# Fitting a minibinder to an Fe-S-cluster oxidoreductase

This site on an Fe-S-cluster oxidoreductase mixes two kinds of chemistry: hydrophobic side chains that favor burial, and nearby carboxylates that need water or a polar partner. A binder has to accommodate both. Ours is a minibinder of 63 residues.

Target sequence: MRFKPKPFTEPVGFRCLYCLDCCRGRHVYLTLKDIERIARTGKDPQDFVTFSIEGEKIRFVLSVREWDLGCVFHDPETGKCTIHKARPLICRIYPFMVSKKPLGVEGEKSFEYRGERLWLYYDESCPGVNAEEPETTITPEEIAELGLEFEKELEETDMDGLAELLERL

Starting binder: SILAEQLKRFLKKMAKLNPKNEKEIYAYIKEIEEIEKERGITNEDILSILNSFRNFIFELKRQ

Backbone model:
């Protein structure tokens, strides 16, 4: 499953249709706050945290099932996330995306937000974007705010922080 | 390497939090040091050790 970026420049209607696509085949990077929030709902980090290496950093990634590579919190019978209210910040941003560099998509333009120059996109493959009967309207400003929060939290996420978190849980 | 030092530091902290498994955790630390000395440690080695150690990293929450 590959993100199909389209420029996100105007508010769009959104409704999750509970398809499988966003919960399968992608790295869901976890911040320390994500891990703590999910753990405090009673989930064991052993069951949902794995690792990857990105350059010279160890990253925390949400575990997937071995047989279908779907997120361990995705219920295949209902299509729903069993931790929806506590879901990782990156899952709150999807199907949208915030980048500090242009991706090279036709028609993209920068978006100035709180002194940052950003590029915003949505995943064209998500059927919930521009759904006929939307549950909500998503603005570029909302996504920019969440994207900046995610990048800040991710910058503060490392193995030392994990050790500290595990000590206090 | 930078990642190897981070991993060893983490494992030492986990050994203090999980004395039941201290000996096994230090065996991982020794493995890292032996690989570094023998041939240099790769990102694949680090990830393999992390995956092998995964259960011990998080079992402290079950106490």
């Amino acid at each position: 499953m590959r993100f199909k970026p389209k420029p996100f420049t105007e508010p769009v209607g959104f409704r999750c249709l509970y398809c499988l696509d966003c919960c399968r085949g992608r790295h869901v990077y976890l911040t320390l706050k994500d891990i703590e929030r999910i753990a405090r709902t009673g989930k064991d980090p052993q069951d949902f945290v794995t690792f990857s290496i990105e350059g010279e950093k160890i990253r925390f990634v949400l575990s997937v099932r071995e047989w279908d590579l779907g997120c361990v919190f995705h219920d295949p019978e209902t299509g729903k996330c069993t931790i929806h209210k506590a879901r990782p910040l990156i899952c709150r941003i999807y199907p949208f995306m915030v980048s500090k560099k242009p991706l090279g998509v036709e028609g993209e333009k920068s978006f100035e937000y709180r002194g940052e120059r950003l590029w915003l996109y949505y995943d064209e493959s998500c059927p919930g974007v521009n759904a006929e009967e939307p549950e909500t309207t998503i603005t570029p400003e909302e996504i920019a705010e969440l994207g900046l929060e995610f990048e800040k939290e991710l910058e503060e996420t490392d193995m030392d922080g994990l050790a500290e978190l595990l000590e206090r849980l | 390497s930078i990642l190897a030092e981070q991993l060893k530091r983490f494992l030492k902290k986990m050994a203090k939090l999980n004395p039941k498994n201290e000996k096994e955790i230090y065996a991982y630390i020794k493995e890292i040091e032996e690989i570094e000395k023998e041939r240099g440690i790769t990102n694949e080695d680090i990830l393999s050790i992390l995956n092998s150690f995964r259960n011990f990293i998080f079992e402290l929450k079950r106490q």

Binder helix 1 lies along the target helix spanning M159 to E167. Binder helix 3 crosses the target strand bearing F51 and I53, then reaches an acidic patch around D44 and D47. Each step mutates the running best and is compared with it. Every structure and binding effect here is computed, not measured.

## The polar edges of helix 1

In step 1, introducing L3→Q and K13→R is predicted to lower binding to the target. Binder L3 rests against target I53, E56 and K57, whereas glutamine touches E56 and I58 and hydrogen-bonds to the G55 backbone. At binder position 13, arginine trades a salt bridge with target D160 for bridges with E164 and E167. Losing hydrophobic cover on I53 may be the cost, but this step cannot separate the mutations. The starting design remains the running best.

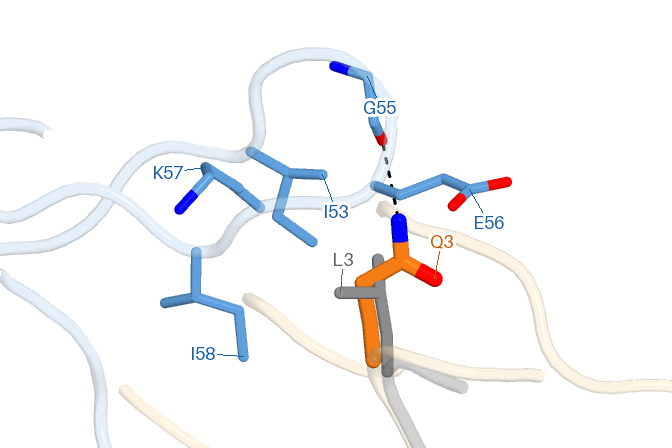
L3→Q near target I53, G55 and E56, with the old side chain gray, the new one orange and target residues blue. Here and below, any dashes link polar atoms that lie close in one sampled model; some don't hold up in repeat predictions, and the text doesn't count them.

## Helix 3 beside the acidic patch

In step 2, predicted affinity for the target following R54→E decreases relative to the running best. Binder R54 donates hydrogen bonds to target S63 and the backbone of Q46 and V49. Glutamate cannot donate to backbone carbonyls, and it settles against T50 and F51 instead. The lost bonds, together with a negative charge near an acidic patch, plausibly explain the decline. R54 stays.

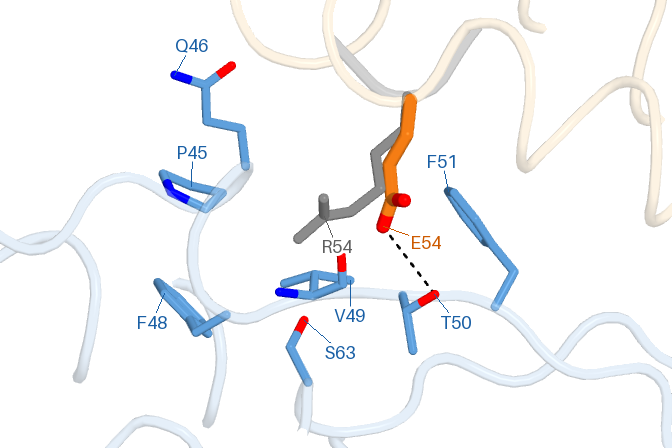
R54→E among target Q46, V49, T50, F51 and S63.

Step 3, F56→M with F58→I, likely makes a tighter binder than the running best, according to the prediction. Binder position 56 has no stable target contact in either form. F58 lies against target P45, Q46, V49, F51, L162 and L166, while isoleucine only grazes Q46. Elsewhere, binder F10 reaches target L166, binder N43 bonds to the G55 backbone and binder I57 meets Q46, although binder K13 loses its bridge to D160. Removing a bulky ring may let the helices seat differently, but neither mutation is tested alone. Both carry forward.

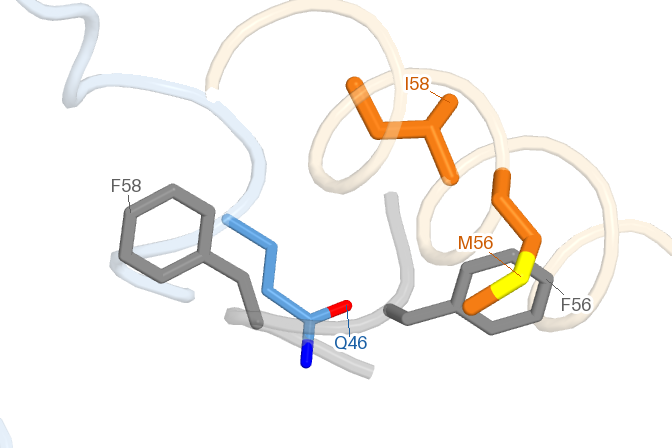
F58→I and F56→M with target Q46, the old binder superimposed on the new pose.

## Charge along the rim

In step 4, introducing K13→R is expected to raise binding to the target. The binder's lysine now only touches target A163. Arginine keeps that contact, adds E164 and forms a salt bridge with E167, probably helped by its longer reach and broad guanidinium group. R13 joins the running best. This also casts suspicion on L3→Q in step 1, though the surrounding design has since changed.

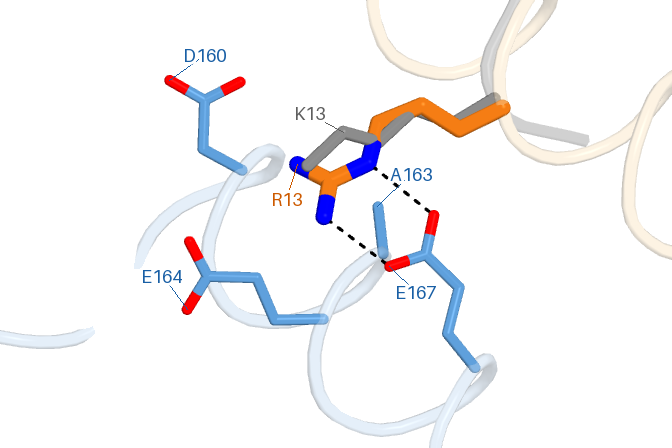
K13→R beside target D160, A163, E164 and E167.

In step 5, computed affinity following F53→Y and R54→N is roughly maintained. Neither ring at binder position 53 holds a target contact. Asparagine at 54 gives up hydrogen bonds to target D47, V49 and S63 and leans on F51, while binder L50 gains target M159. The contacts do not explain why this costs so little, but arginine is evidently replaceable in this setting. Neither mutation is kept.

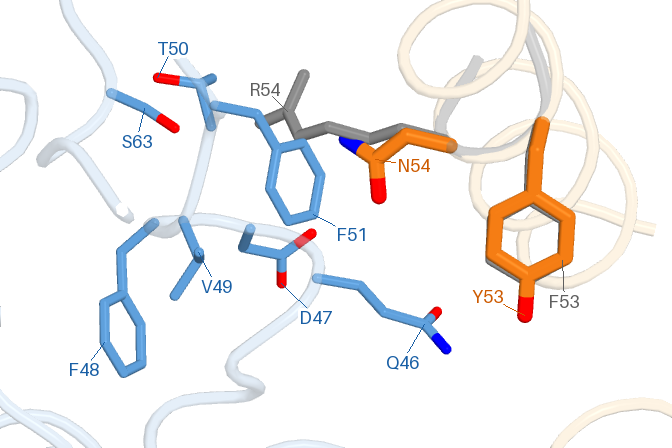
R54→N and F53→Y with target D47, V49, F51 and S63.

Step 6, I58→R, is modelled as making the binder neither tighter nor looser than the running best. Where isoleucine skims target Q46, arginine lies against it and forms a salt bridge with D47. Binder R54 also gains a bond to the Q46 backbone. However, binder K61 loses its own bridge to D47, so one ion pair may simply replace another. The running best is unchanged.

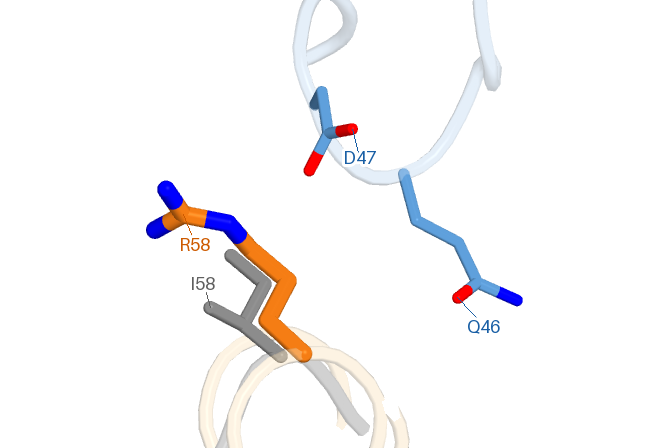
I58→R next to target Q46 and D47.

## The hydrophobic center and its borders

In step 7, introducing F10→I and R54→T is predicted to lower binding sharply. Binder F10 spans target M159, L162, A163 and L166, but the shorter, branched isoleucine reaches only M159. Threonine loses the hydrogen bonds of binder R54 and merely brushes target F51 and L166. Since step 5 tolerates losing those bonds, the missing ring is a reasonable suspect, although threonine may carry its own cost. Both mutations are dropped.

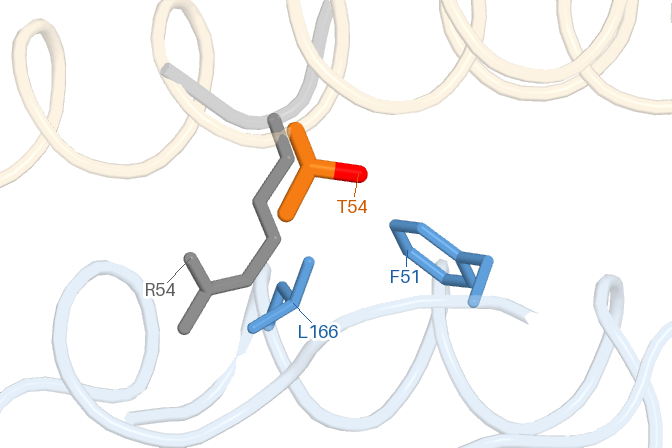
R54→T with target F51 and L166, the old binder overlaid on the new pose.

In step 8, modelled affinity following L17→F, L47→G and R54→D decreases greatly. Phenylalanine at binder position 17 keeps target E167 but loses L166. Glycine removes the side chain that covers target F51, S52 and I53, and it tends to destabilize helices. Aspartate loses arginine's hydrogen bonds and, like glutamate earlier, brings negative charge toward the acidic patch. Any of these could contribute, and none is retained.

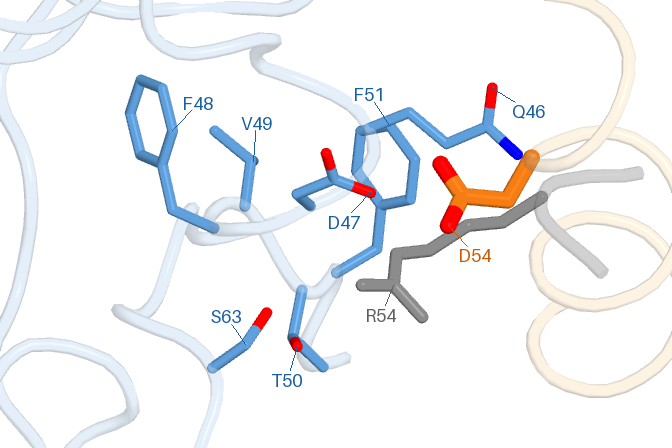
R54→D among target Q46, D47, V49, F51 and S63.

Step 9, F10→R with L17→I, likely yields a far looser binder than the running best in the prediction. The variant cannot be placed reliably on the target, so its contacts are unknown. Beforehand, binder F10 and L17 both touch target L166. Putting a charge into the hydrophobic seat of F10 could be costly, and β-branched isoleucine suits a helix less well than leucine. The running best stands.

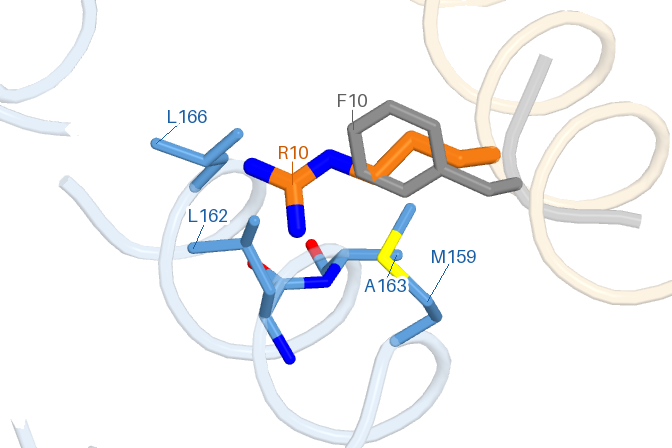
F10→R with target M159, L162, A163 and L166, the variant overlaid on the earlier design's pose.

## The C-terminal stretch of helix 3

In step 10, introducing F53→Y, I57→M and I58→R is predicted to raise binding to the target. Binder Y53, like F53, has no lasting target contact, and M57 touches target Q46 more lightly than isoleucine does. R58 lies along Q46 and pairs with D47, while binder R54 adds the Q46 backbone and F51 to its partners.

Unlike in step 6, binder K61 keeps its bridge to target D47, so the new ion pair may now add to the old one. The gain belongs to the combination, and all three mutations carry forward. A mutation that is neutral alone can thus be part of a better design.

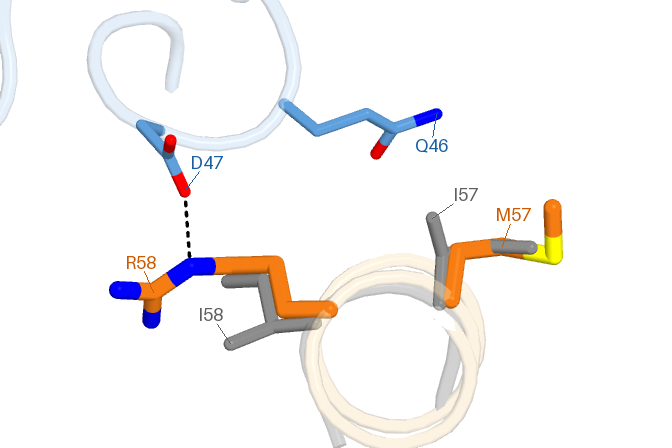
I58→R and I57→M beside target Q46 and D47.

In step 11, expected affinity following R13→M, Y53→W and R54→P falls steeply against the running best. Methionine still touches target E167 but cannot form a salt bridge. Tryptophan gains broad contact with target P45, Q46, V49, F51 and L166, much of the surface that binder F58 covers in the starting design. Proline loses arginine's hydrogen bonds and, lacking a backbone NH, may distort helix 3. Extensive new contact is no guarantee of improvement, and the variant is discarded.

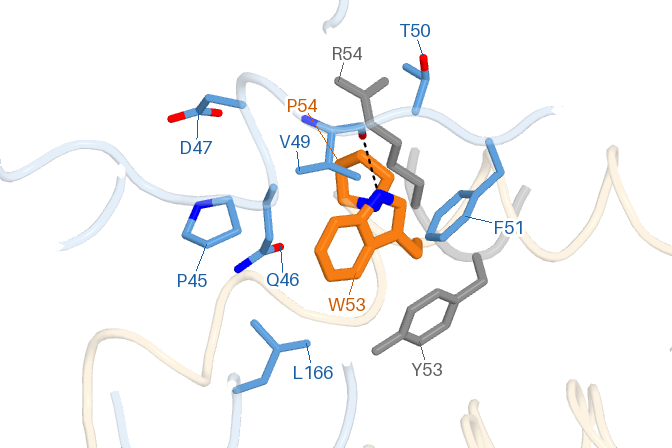
R54→P and Y53→W with target P45, Q46, V49, F51 and L166.

## Both ends of the interface

Step 12, L3→F with M57→R, is computed to make a much looser binder. Phenylalanine touches the same target residues as leucine: I53, E56, K57 and I58. Arginine at binder position 57 gains a hydrogen bond to target Q46, while binder R58 slips off that residue. Binder L50 also loses target I58, and binder R54 no longer rests against V49. Crowding is possible, but these modest shifts do not clearly explain so large a drop. Neither mutation stays.

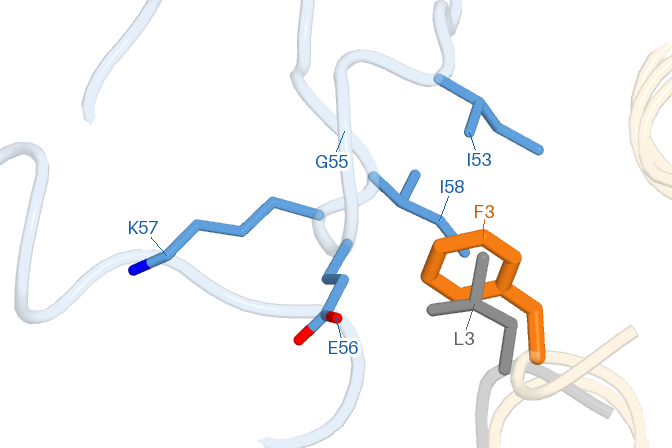
L3→F beside target I53, E56, K57 and I58.

## Helix 1 against the target helix

In step 13, introducing F10→M and R13→V is expected to lower binding severely. No dependable bound structure emerges, so only the old contacts can guide us. Flexible methionine may cover the target surface from M159 to L166 less well than a flat ring, and valine cannot form the salt bridge with target E167. The binder keeps F10 and R13.

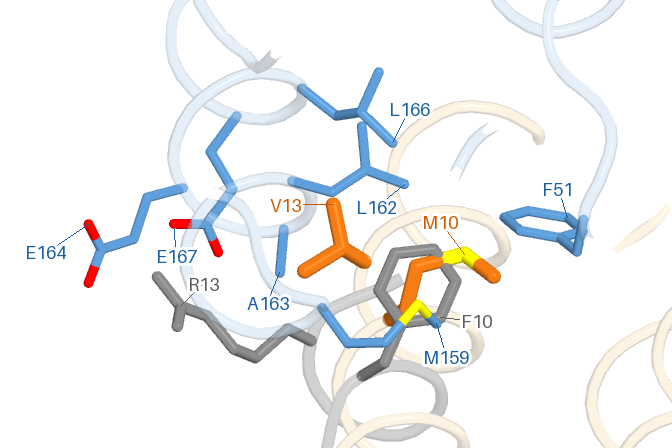
F10→M and R13→V with target M159, L162, A163, L166 and E167.

In step 14, predicted affinity following R13→H and L17→Y decreases greatly. Histidine, shorter and mostly neutral, keeps target A163 but loses the bridge to E167. Tyrosine retains target L166 but also leaves E167. On helix 3, binder R54 loses its bonds to the backbone of target Q46 and D47, suggesting that the disturbance spreads across the interface. The running best is retained.

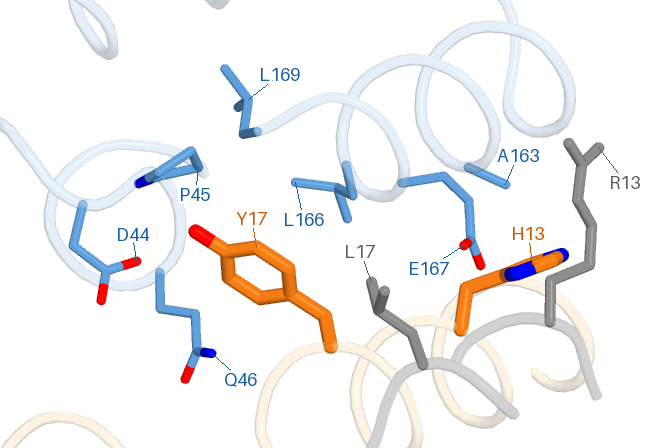
R13→H and L17→Y with target Q46, A163, L166 and E167.

## The target strand and its loop

Step 15, combining R9→F, L17→F and L47→Y, likely makes a far looser binder, as modelled. Phenylalanine at binder position 9 touches target D160 without the former salt bridge. F17 again loses target L166, as in step 8. Tyrosine at 47 keeps only target I53, where leucine also covers F51 and S52. These rings seem to fit less well than the side chains they replace, though their separate costs are unknown. None is carried forward.

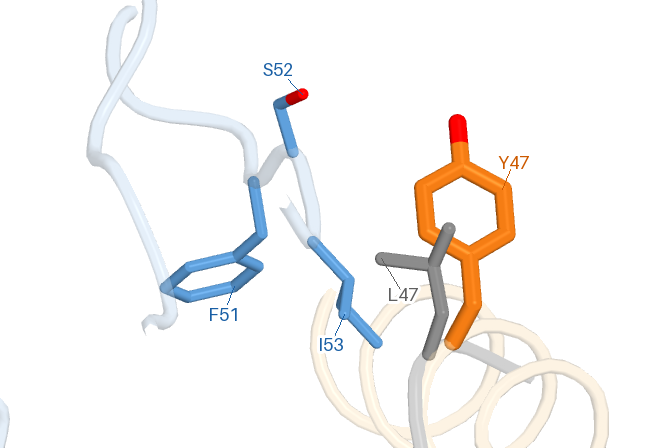
L47→Y against target F51, S52 and I53.

In step 16, computed affinity following N43→A is about the same as that of the running best. Alanine still touches target I53 but cannot make asparagine's hydrogen bond to the G55 backbone. Binder L3 and I46 also lose target I53, and binder L47 loses S52. These contacts appear to contribute little on balance, perhaps because water can satisfy the loop backbone equally well. N43 stays.

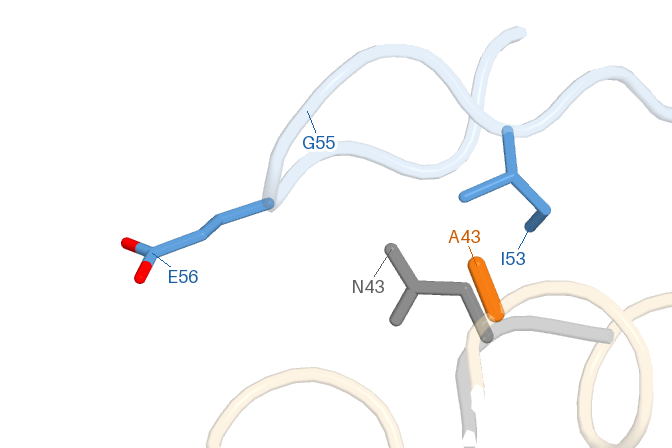
N43→A near target I53, G55 and E56.

## What this target wants from a binder

The overall best is the design from step 10, which differs from the start by K13→R, F53→Y, F56→M, I57→M and F58→R. It is predicted to bind far better than the starting design, and its interface is modelled with confidence.

Final binder: SILAEQLKRFLKRMAKLNPKNEKEIYAYIKEIEEIEKERGITNEDILSILNSYRNMMRELKRQ

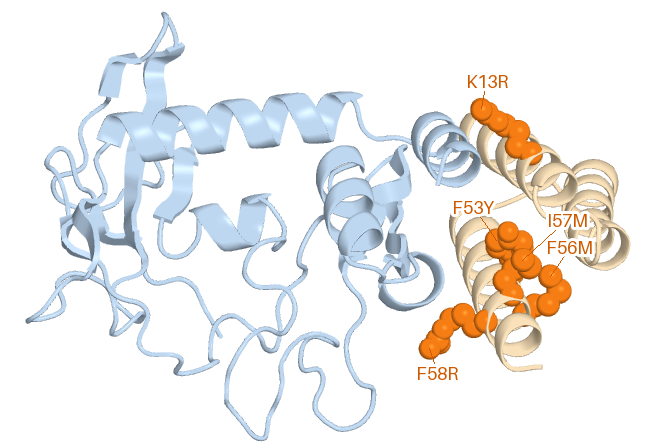
The final complex, with the target pale blue, the binder pale orange and side chains that differ from the start as orange spheres.

The predictions favor a hydrophobic center of closely fitting side chains. On helix 1, F10, M14 and L17 gather around target L166, while L3 covers target I53 and I58. On helix 3, L47 and L50 lie against target F51. Every variant replacing binder L3, F10, L17 or L47 fares worse, though always with other mutations present.

Around that center, they favor long, positively charged side chains: binder R9 facing target D160, R13 facing E167, and R58 and K61 at the acidic patch. R13 has the clearest support, while R58 accompanies a gain only in combination. Binder R54 supplies hydrogen bonds to the target backbone, although asparagine is tolerated there alongside Y53. Binder position 43 accepts alanine, and Y53 and M56 arrive in improved designs without stable target contacts of their own.

The predictions argue against an acidic side chain at binder position 54. Less directly, they also discourage glycine or proline within helix 3, aromatic rings in place of the interface leucines, and loss of the ring at position 10 or the positive charge at position 13.